# Editing a minibinder against a Brachyspira diguanylate cyclase

The target is a diguanylate cyclase from Brachyspira, from the enzyme family that makes the bacterial messenger cyclic di-GMP. The site is mostly helical, with hydrophobic patches bordered by charged side chains.

Target sequence: MYKNAVKSHIDSDIKIVKKNITLSKLIASKENFKLLAIVNESNKLVGIIDYRQLSISVLKQLSKKTTKNIEAVLNKEISFYMNKDFITAYPEDDLEKIFDNMLKNKTEYIIIVDNKNHPLGVANLYDLYETVIKLKIRNIGLNISLIEEKSSMEKDNVIKNLIKEIDTLNAQSTIDALTGLYNVRFFNKVIDEEVERAIRYNYNMSIMFMDLDHFKNVNDIYGHDCGNFILHEIGKLLNNSSDNISILRKSDIAIRYGGEEFLVICPNTKKEQAYILAERIRKTIEKKSFFYEKNIINITISIGVSEYKPSSKKAISDTIKESDSAMYEAKRMGRNKVSVFND

Starting 90-residue binder: SQKERINKKLAPALAAGVNLQGMIWIEQLRESKLSKKRKKELIDEVNDFNSEIFRELQKDSSEEAIPKAGRKFRKFARKMEKILEDAAKQ

Backbone model:
């Protein structure tokens, strides 16, 4: 998960086609793909095709009104549609360098190749984002832990460089430093991809919108440092969800959406399953005693659950509003509750 | 002051780094050959350590806060890395 090599993030389920295959033959194959790798006769990579861009290009050509135009579009080699402005990497390449290169070139995908330029797989910018940002944060922390071991002359330079790295990371960060969860910027970057995955694989997705009950009272009574501690502890609960008794699965995405608001994206999860998960979160927080400076703090959480169905004609933004509405219903009904949005 | 500004940036970054390293150790523990009981004990210990470091960095604004937390982290890291190394040799 937290490895420096791009090899750990290769999706090897990439579709590879020869550059001289016609569009008609590709369509006849009826294979689902998001991205095609286009190779020459020596199986060396020469281009890529994004399915959405291909579909748009084909539809534009077919908007003309003659049968000859349709045949001409279908008889074109796929290489006519391919993008030649792709970037590649080797499996052992440094993940942080590759990520920075993808950002510089504004590319969503990078093709992983062997030393003979044969495609091995693909890495998506979104999939790399989490790991690269977390590795940068972790590495900064480790280097800070070592400052005392530096000579006095080295300390000033090390501190200066660490401050620069922190400032750069804060400008780029998709991680909320207090909770260790994703922030709203990351949410906005990934939500469309999660919707696309739900459509592609034909599964329902659930959204949990959560708000800590009476959090203002915690800040007012115990101070902002105590409130920050509680937010930090909630972040740990939502991040450390991958053990046998875990609350969240590895595929679930937890976000600090606002000051005391959290959102969880639950791929391949119907609202009934998400309700069970939300009740586990609520009960765990209800039972947890938070210890800060000899104070024992108890807090509860109100949770709204909604479901996105690929067959529905609603936008994902509607599903998010539905979870928010369900959360407010939970608060209205007495707080410390989970409410499920029902149509 | 400039020292306060530096500490305001370094302390949160250290706490975040400790937390993320803790998440790495927890994943490694879960994938290890250790018993289920031993995994739970160690995972709890990692989480408790992270909470301790966060609390200390929140309370202590002195110049010593960061070196002190750093020393605690390095000591805990040596312990965890030895446990995981020994488990990998089974």
């Amino acid at each position: 998960m937290y490895k420096n090599a791009v090899k750990s993030h290769i999706d090897s389920d990439i579709k590879i086609v020869k550059k001289n295959i016609t569009l008609s033959k590709l369509i006849a194959s009826k294979e689902n793909f998001k991205l095609l790798a286009i190779v020459n006769e020596s199986n060396k990579l020469v281009g890529i095709i994004d399915y959405r861009q291909l579909s748009i290009s084909v539809l534009k050509q077919l908007s003309k009104k003659t049968t000859k135009n349709i045949e001409a579009v279908l008889n074109k080699e796929i290489s006519f549609y391919m993008n030649k402005d792709f970037i590649t990497a080797y499996p052992e390449d440094d993940l942080e360098k590759i990520f920075d290169n993808m950002l510089k070139n504004k590319t969503e995908y990078i093709i992983i190749v062997d030393n003979k330029n044969h495609p091995l797989g693909v890495a998506n910018l979104y999939d790399l984002y989490e790991t690269v940002i977390k590795l940068k944060i972790r590495n900064i922390g480790l280097n800070i832990s070592l400052i005392e071991e530096k000579s006095s002359m080295e300390k000033d330079n090390v501190i200066k460089n660490l401050i620069k790295e922190i400032d750069t990371l804060n400008a780029q960060s998709t991680i909320d430093a207090l909770t260790g969860l994703y922030n709203v910027r990351f949410f906005n970057k990934v939500i469309d991809e999660e919707v696309e995955r739900a459509i592609r694989y034909n599964y329902n997705m659930s959204i949990m919108f959560m708000d800590l009950d009476h959090f203002k009272n915690v800040n007012d009574i115990y101070g902002h440092d105590c409130g920050n501690f509680i937010l930090h502890e909630i972040g740990k609960l939502l991040n450390n969800s991958s053990d046998n008794i875990s609350i969240l699965r590895k595929s679930d995405i937890a976000i600090r959406y606002g000051g005391e608001e959290f959102l969880v994206i639950c791929p391949n999860t119907k609202k009934e399953q998400a309700y069970i998960l939300a009740e586990r979160i609520r009960k765990t927080i209800e039972k947890k005693s938070f210890f800060y400076e000899k104070n024992i703090i108890n807090i509860t959480i109100s949770i709204g659950v909604s479901e996105y169905k690929p067959s529905s004609k609603k936008a994902i933004s509607d599903t998010i509003k539905e979870s928010d509405s369900a959360m407010y219903e939970a608060k209205r009904m007495g707080r410390n509750k989970v409410s499920v949005f029902n149509d | 002051s400039q020292k306060e500004r530096i500490n305001k940036k370094l302390a949160p970054a250290l706490a975040a780094g400790v937390n993320l390293q803790g998440m790495i150790w927890i994943e490694q523990l879960r994938e290890s050959k250790l018993s289920k009981k031993r995994k739970k004990e160690l995972i709890d210990e990692v989480n408790d350590f992270n909470s301790e470091i966060f609390r200390e960095l929140q309370k202590d604004s002195s110049e010593e806060a960061i070196p002190k937390a750093g020393r605690k982290f390095r000591k805990f890291a040596r312990k965890m890395e030895k446990i995981l190394e020994d488990a990998a040799k089974q």

The binder's first helix lies against target I137, R138, I144 and I166, while its third meets the acidic target pair E148 and E149. All structures and binding changes here are computed predictions, with no laboratory measurement behind them. Each step is compared with the current lead, initially this starting design.

## Step 1: L14→I/N47→H

Problem: Binder L14, in helix 1, rests on target I144 and S145, while N47, in helix 2, has no steady partner. What do isoleucine and histidine do there?

Solution: They bring a large predicted loss, leaving no reliable pose. Isoleucine's branching near the backbone may fit poorly, though either edit could be responsible.

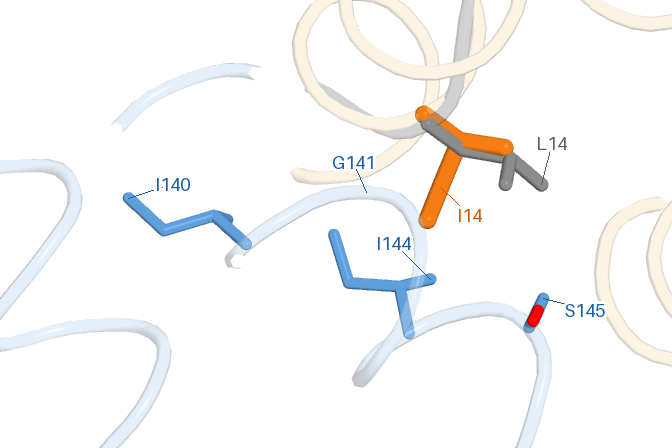
L14→I overlaid on the earlier pose near target I144 and S145, with the old side chain gray, the new orange and target residues blue. Dashes in these pictures mark polar contacts in a single prediction; a bond that most other predictions lack is treated as absent in the text.

## Step 2: Q21→M/R30→H

Problem: In binder helix 1, Q21 hydrogen-bonds to target R138, and R30 makes no consistent contact. How do methionine and histidine compare?

Solution: The predicted loss is large, and the binder's placement becomes uncertain. Losing glutamine's hydrogen bond is one possible cause.

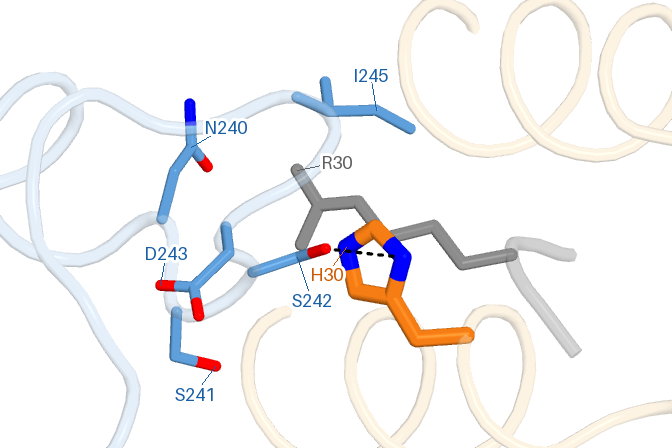
R30→H beside the target loop around S241 and S242.

## Step 3: F54→K/I66→Y

Problem: Binder F54, in helix 2, lacks a steady contact, and I66, in helix 3, grazes target I144. What if they become lysine and tyrosine?

Solution: A large predicted loss follows, with no dependable pose. The sparse original contacts do not explain it.

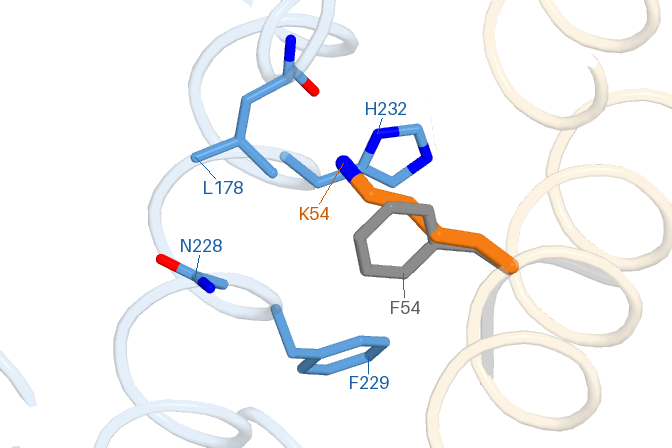
F54→K overlaid on the earlier pose near target L178, F229 and H232.

## Step 4: L20→Q/F54→Y/R74→N

Problem: Binder L20, in helix 1, lies against target K134, I137 and R138. Binder R74, in helix 3, forms salt bridges with target E148 and E149. What happens when both become amides and binder F54 becomes tyrosine?

Solution: The trio suffers a large predicted loss and cannot be placed confidently. Giving up both hydrophobic packing and charge pairing may be to blame.

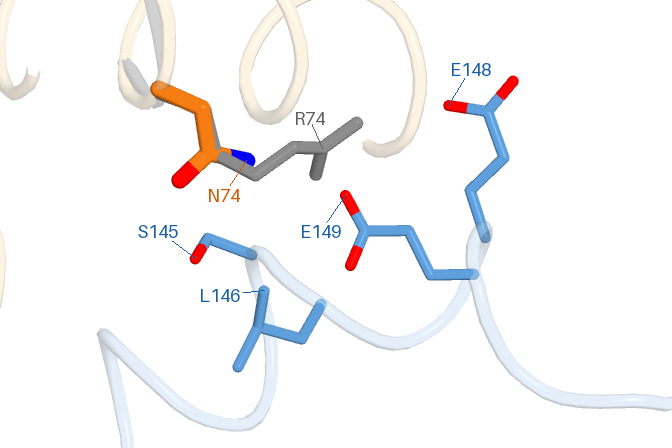
R74→N overlaid on the earlier pose near target E148 and E149.

## Step 5: I6→L

Problem: Early in helix 1, binder I6 touches target I159. Does swapping it for its isomer matter?

Solution: It does, with a predicted loss and an uncertain pose. Hydrophobicity hardly changes, so shape may be involved.

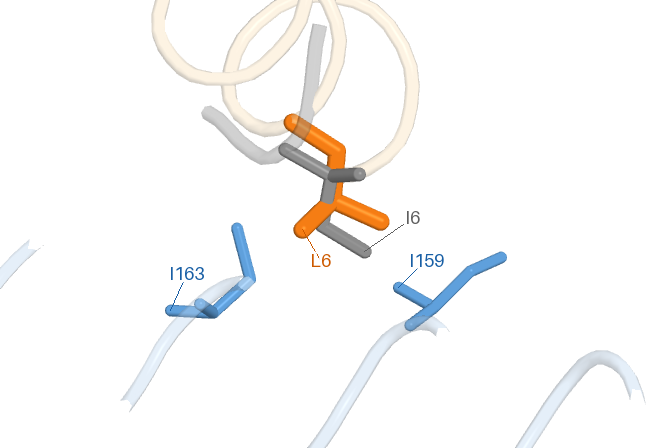
I6→L beside target I159 and I163.

## Step 6: L20→F

Problem: How does an aromatic ring fare where binder L20 meets target K134, I137 and R138?

Solution: It gives a predicted gain and becomes the current lead. F20 keeps target K134 and I137 and trades R138 for I175 and G180, suggesting useful extra reach. Elsewhere, binder N19, R55 and K59 pick up target H232, Y292 and E293 respectively, while binder L14 leaves target S145.

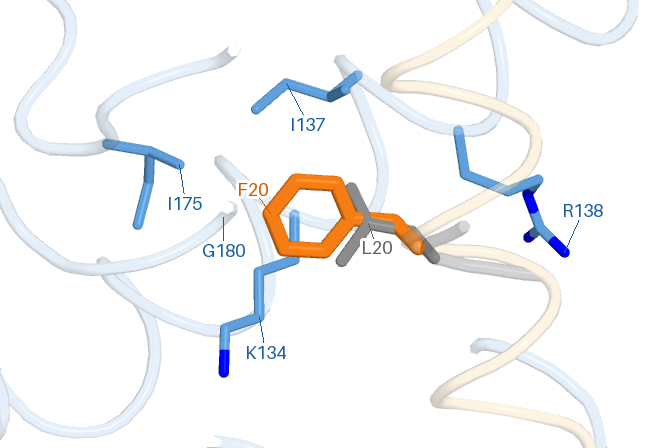
L20→F among target K134, I137, R138, I175 and G180.

## Step 7: M23→S/I66→W

Problem: Binder M23, in helix 1, rests on target N239, and binder I66 skims target I144. What comes of shrinking the first and enlarging the second?

Solution: The result is a large predicted loss. The binder adopts a different pose, with S23 on target N188 and W66 on target L62 and I70, so the pair probably suits the original arrangement poorly.

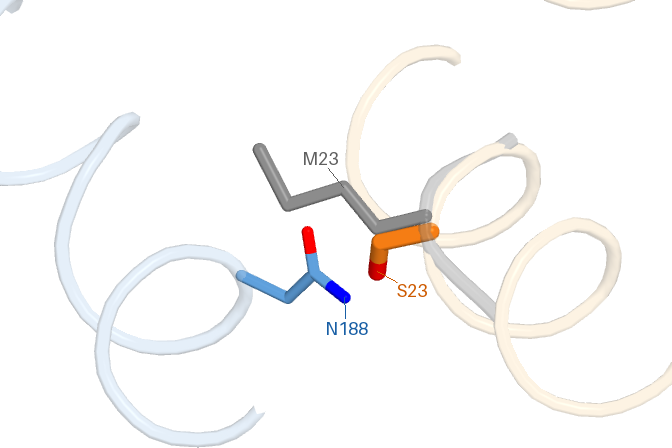
M23→S near target N188, with the old binder overlaid on the new pose.

## Step 8: L10→T/K59→Y

Problem: Binder L10, in helix 1, contacts target I144, and K59, in helix 2, pairs with target E293. Can threonine and tyrosine stand in?

Solution: Together they cause a large predicted loss, and no clear pose emerges. Threonine offers less hydrophobic surface and tyrosine cannot keep the salt bridge, so both may contribute.

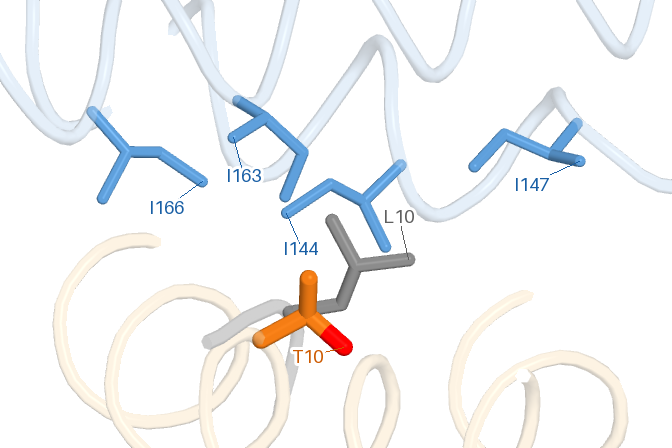
L10→T overlaid on the earlier pose near target I144 and I163.

## Step 9: A13→I/I43→L/N50→L

Problem: Binder A13, in helix 1, sits against target I166. In binder helix 2, I43 brushes target S241 and S242, while N50 hydrogen-bonds to target H232 and touches K236. How do three hydrophobic replacements fare?

Solution: They produce a large predicted loss, without a trustworthy pose. Crowding at position 13 or the missing hydrogen bond at 50 could explain it.

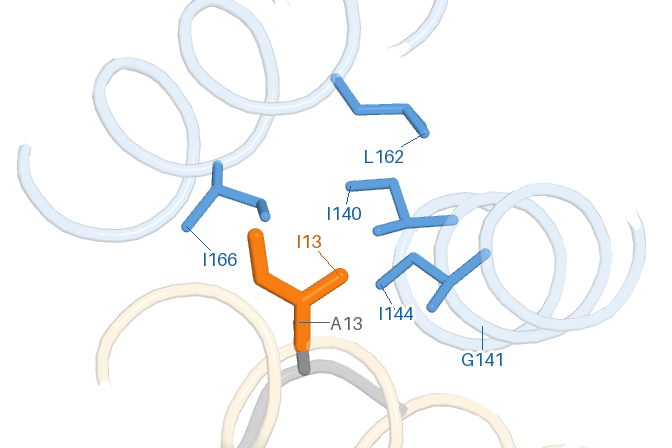
A13→I overlaid on the earlier pose near target I144 and I166.

## Step 10: L10→V

Problem: Can valine take over binder L10's contact with target I144?

Solution: This edit alone brings a large predicted loss and leaves the placement unresolved. Valine is shorter and less suited to helices, so hydrophobicity alone seems insufficient.

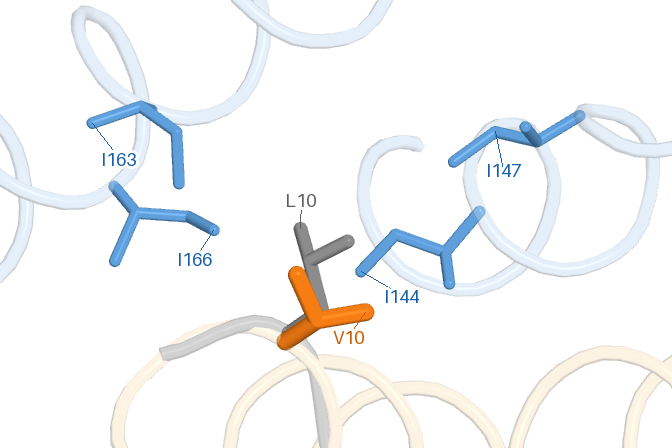
L10→V overlaid on the earlier pose near target I144 and I163.

## Step 11: Q21→K

Problem: Binder Q21 lies along target R138 and hydrogen-bonds to it. What does lysine do here?

Solution: The predicted loss is large, with no convincing pose. Lysine cannot accept a hydrogen bond and probably repels the arginine. Methionine, tried in step 2, is also a poor acceptor.

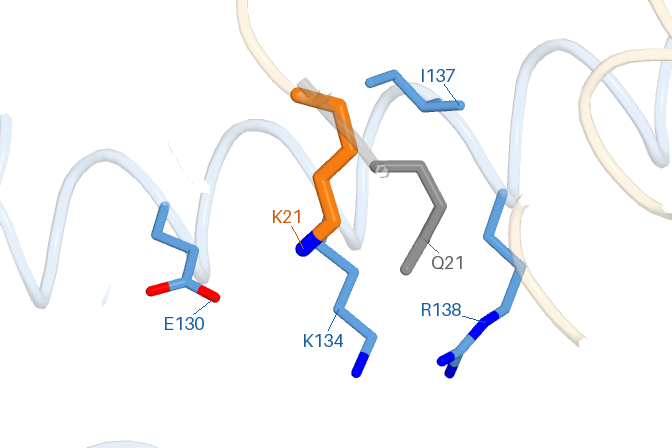
Q21→K beside target K134 and R138.

## Step 12: L14→Y/R71→M

Problem: Binder L14 nestles against target G141 and I144, and R71, in helix 3, forms a salt bridge with target E148. What about tyrosine and methionine?

Solution: The pair shows a large predicted loss and no settled pose. The ring may crowd the target helix, or the missing charge may matter more.

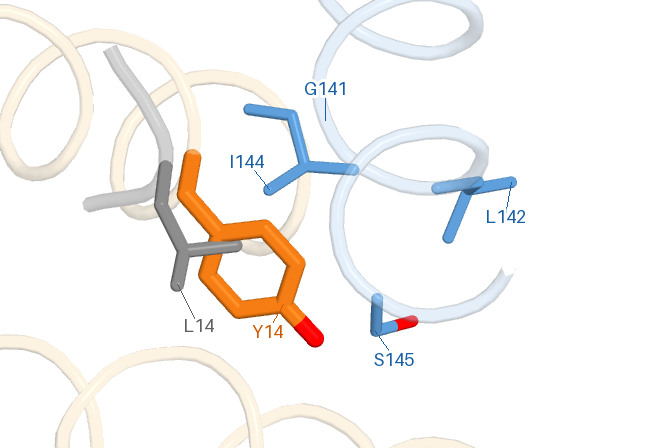
L14→Y beside target G141 and I144.

## Step 13: R30→Q

Problem: In the current lead, binder R30 hydrogen-bonds to the backbone of target S241. Can glutamine fill that role?

Solution: The swap gives a predicted loss. Q30 only grazes target I245, probably because it is too short to make the original bond.

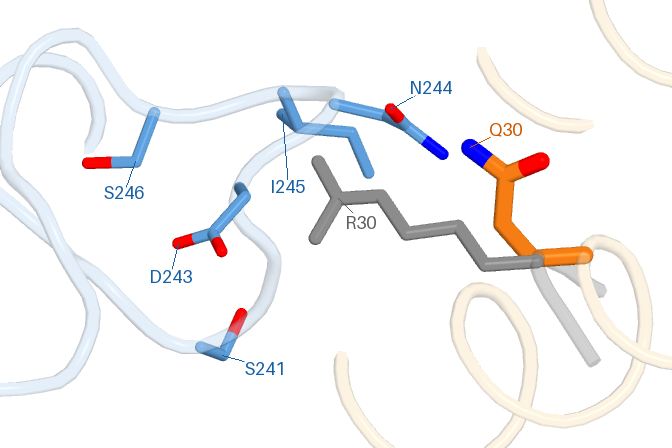
R30→Q near target S241 and I245.

## Step 14: N50→D/Q58→D

Problem: In binder helix 2, N50 contacts target H232 and K236, while Q58 lightly touches target D225 and N228. What do two negative charges change?

Solution: They yield a predicted gain, and both join the current lead. D50 keeps the hydrogen bond to target H232 and adds a salt bridge with K236, while D58 hydrogen-bonds to target Y292. These additions apparently outweigh repulsion from nearby target E233 and D225, although neither edit is tested alone.

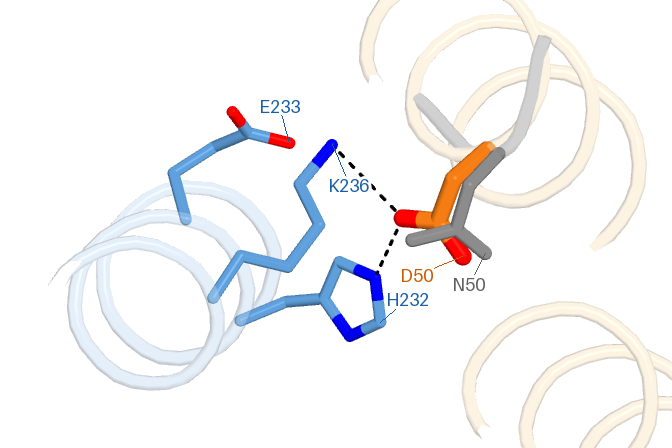
N50→D among target H232, E233 and K236.

## Step 15: I6→N/F20→L/D58→N

Problem: Binder I6 touches target I159, binder F20 reaches target I175 and G180, and binder D58 sits by target D225 and Y292. What follows from placing two asparagines and restoring leucine?

Solution: The combination earns a predicted gain and is kept. N6 contacts target I159 and I163, and L20 returns to target R138. N58 hydrogen-bonds to target Y292 and the backbone of D225. Relieving charge repulsion may help, but no single edit can be credited.

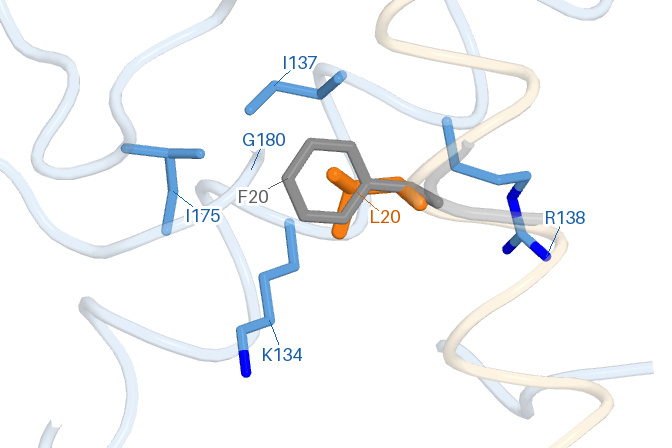
F20→L among target K134, I137, R138, I175 and G180.

## The final design: I6→N/N50→D/Q58→N

Step 15 gives the best design overall, a large predicted gain over the start with a confidently modelled interface.

Final sequence: SQKERNNKKLAPALAAGVNLQGMIWIEQLRESKLSKKRKKELIDEVNDFDSEIFRELNKDSSEEAIPKAGRKFRKFARKMEKILEDAAKQ

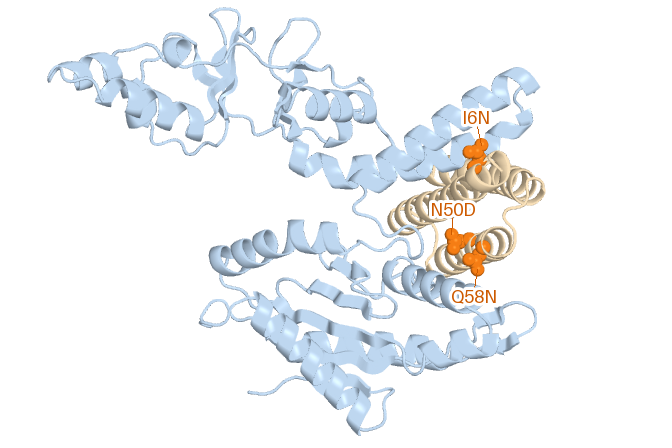
The final complex, with the target pale blue, the binder pale orange and side chains that differ from the start as orange spheres.

## What this target wants

On binder helix 1, the predictions favor leucine at 10 against target I144, glutamine at 21 beside target R138, and arginine at 30 reaching target S241. Single edits support each choice, while the case for A13 and L14 rests on combined edits. Position 20 accommodates leucine or phenylalanine.

On helix 2, they favor aspartate at 50 facing target K236 and a neutral hydrogen-bonding side chain at 58 beside target D225. Between them, binder F54 lies against target L178, F229 and H232 in the final model. On helix 3, arginines at 71 and 74 complement the target's acidic E148 and E149.

The predictions argue against shortening positions 10 or 30 and against a positive charge at 21. More tentatively, they discourage adding bulk at 13, 14 or 66, or removing the salt bridges.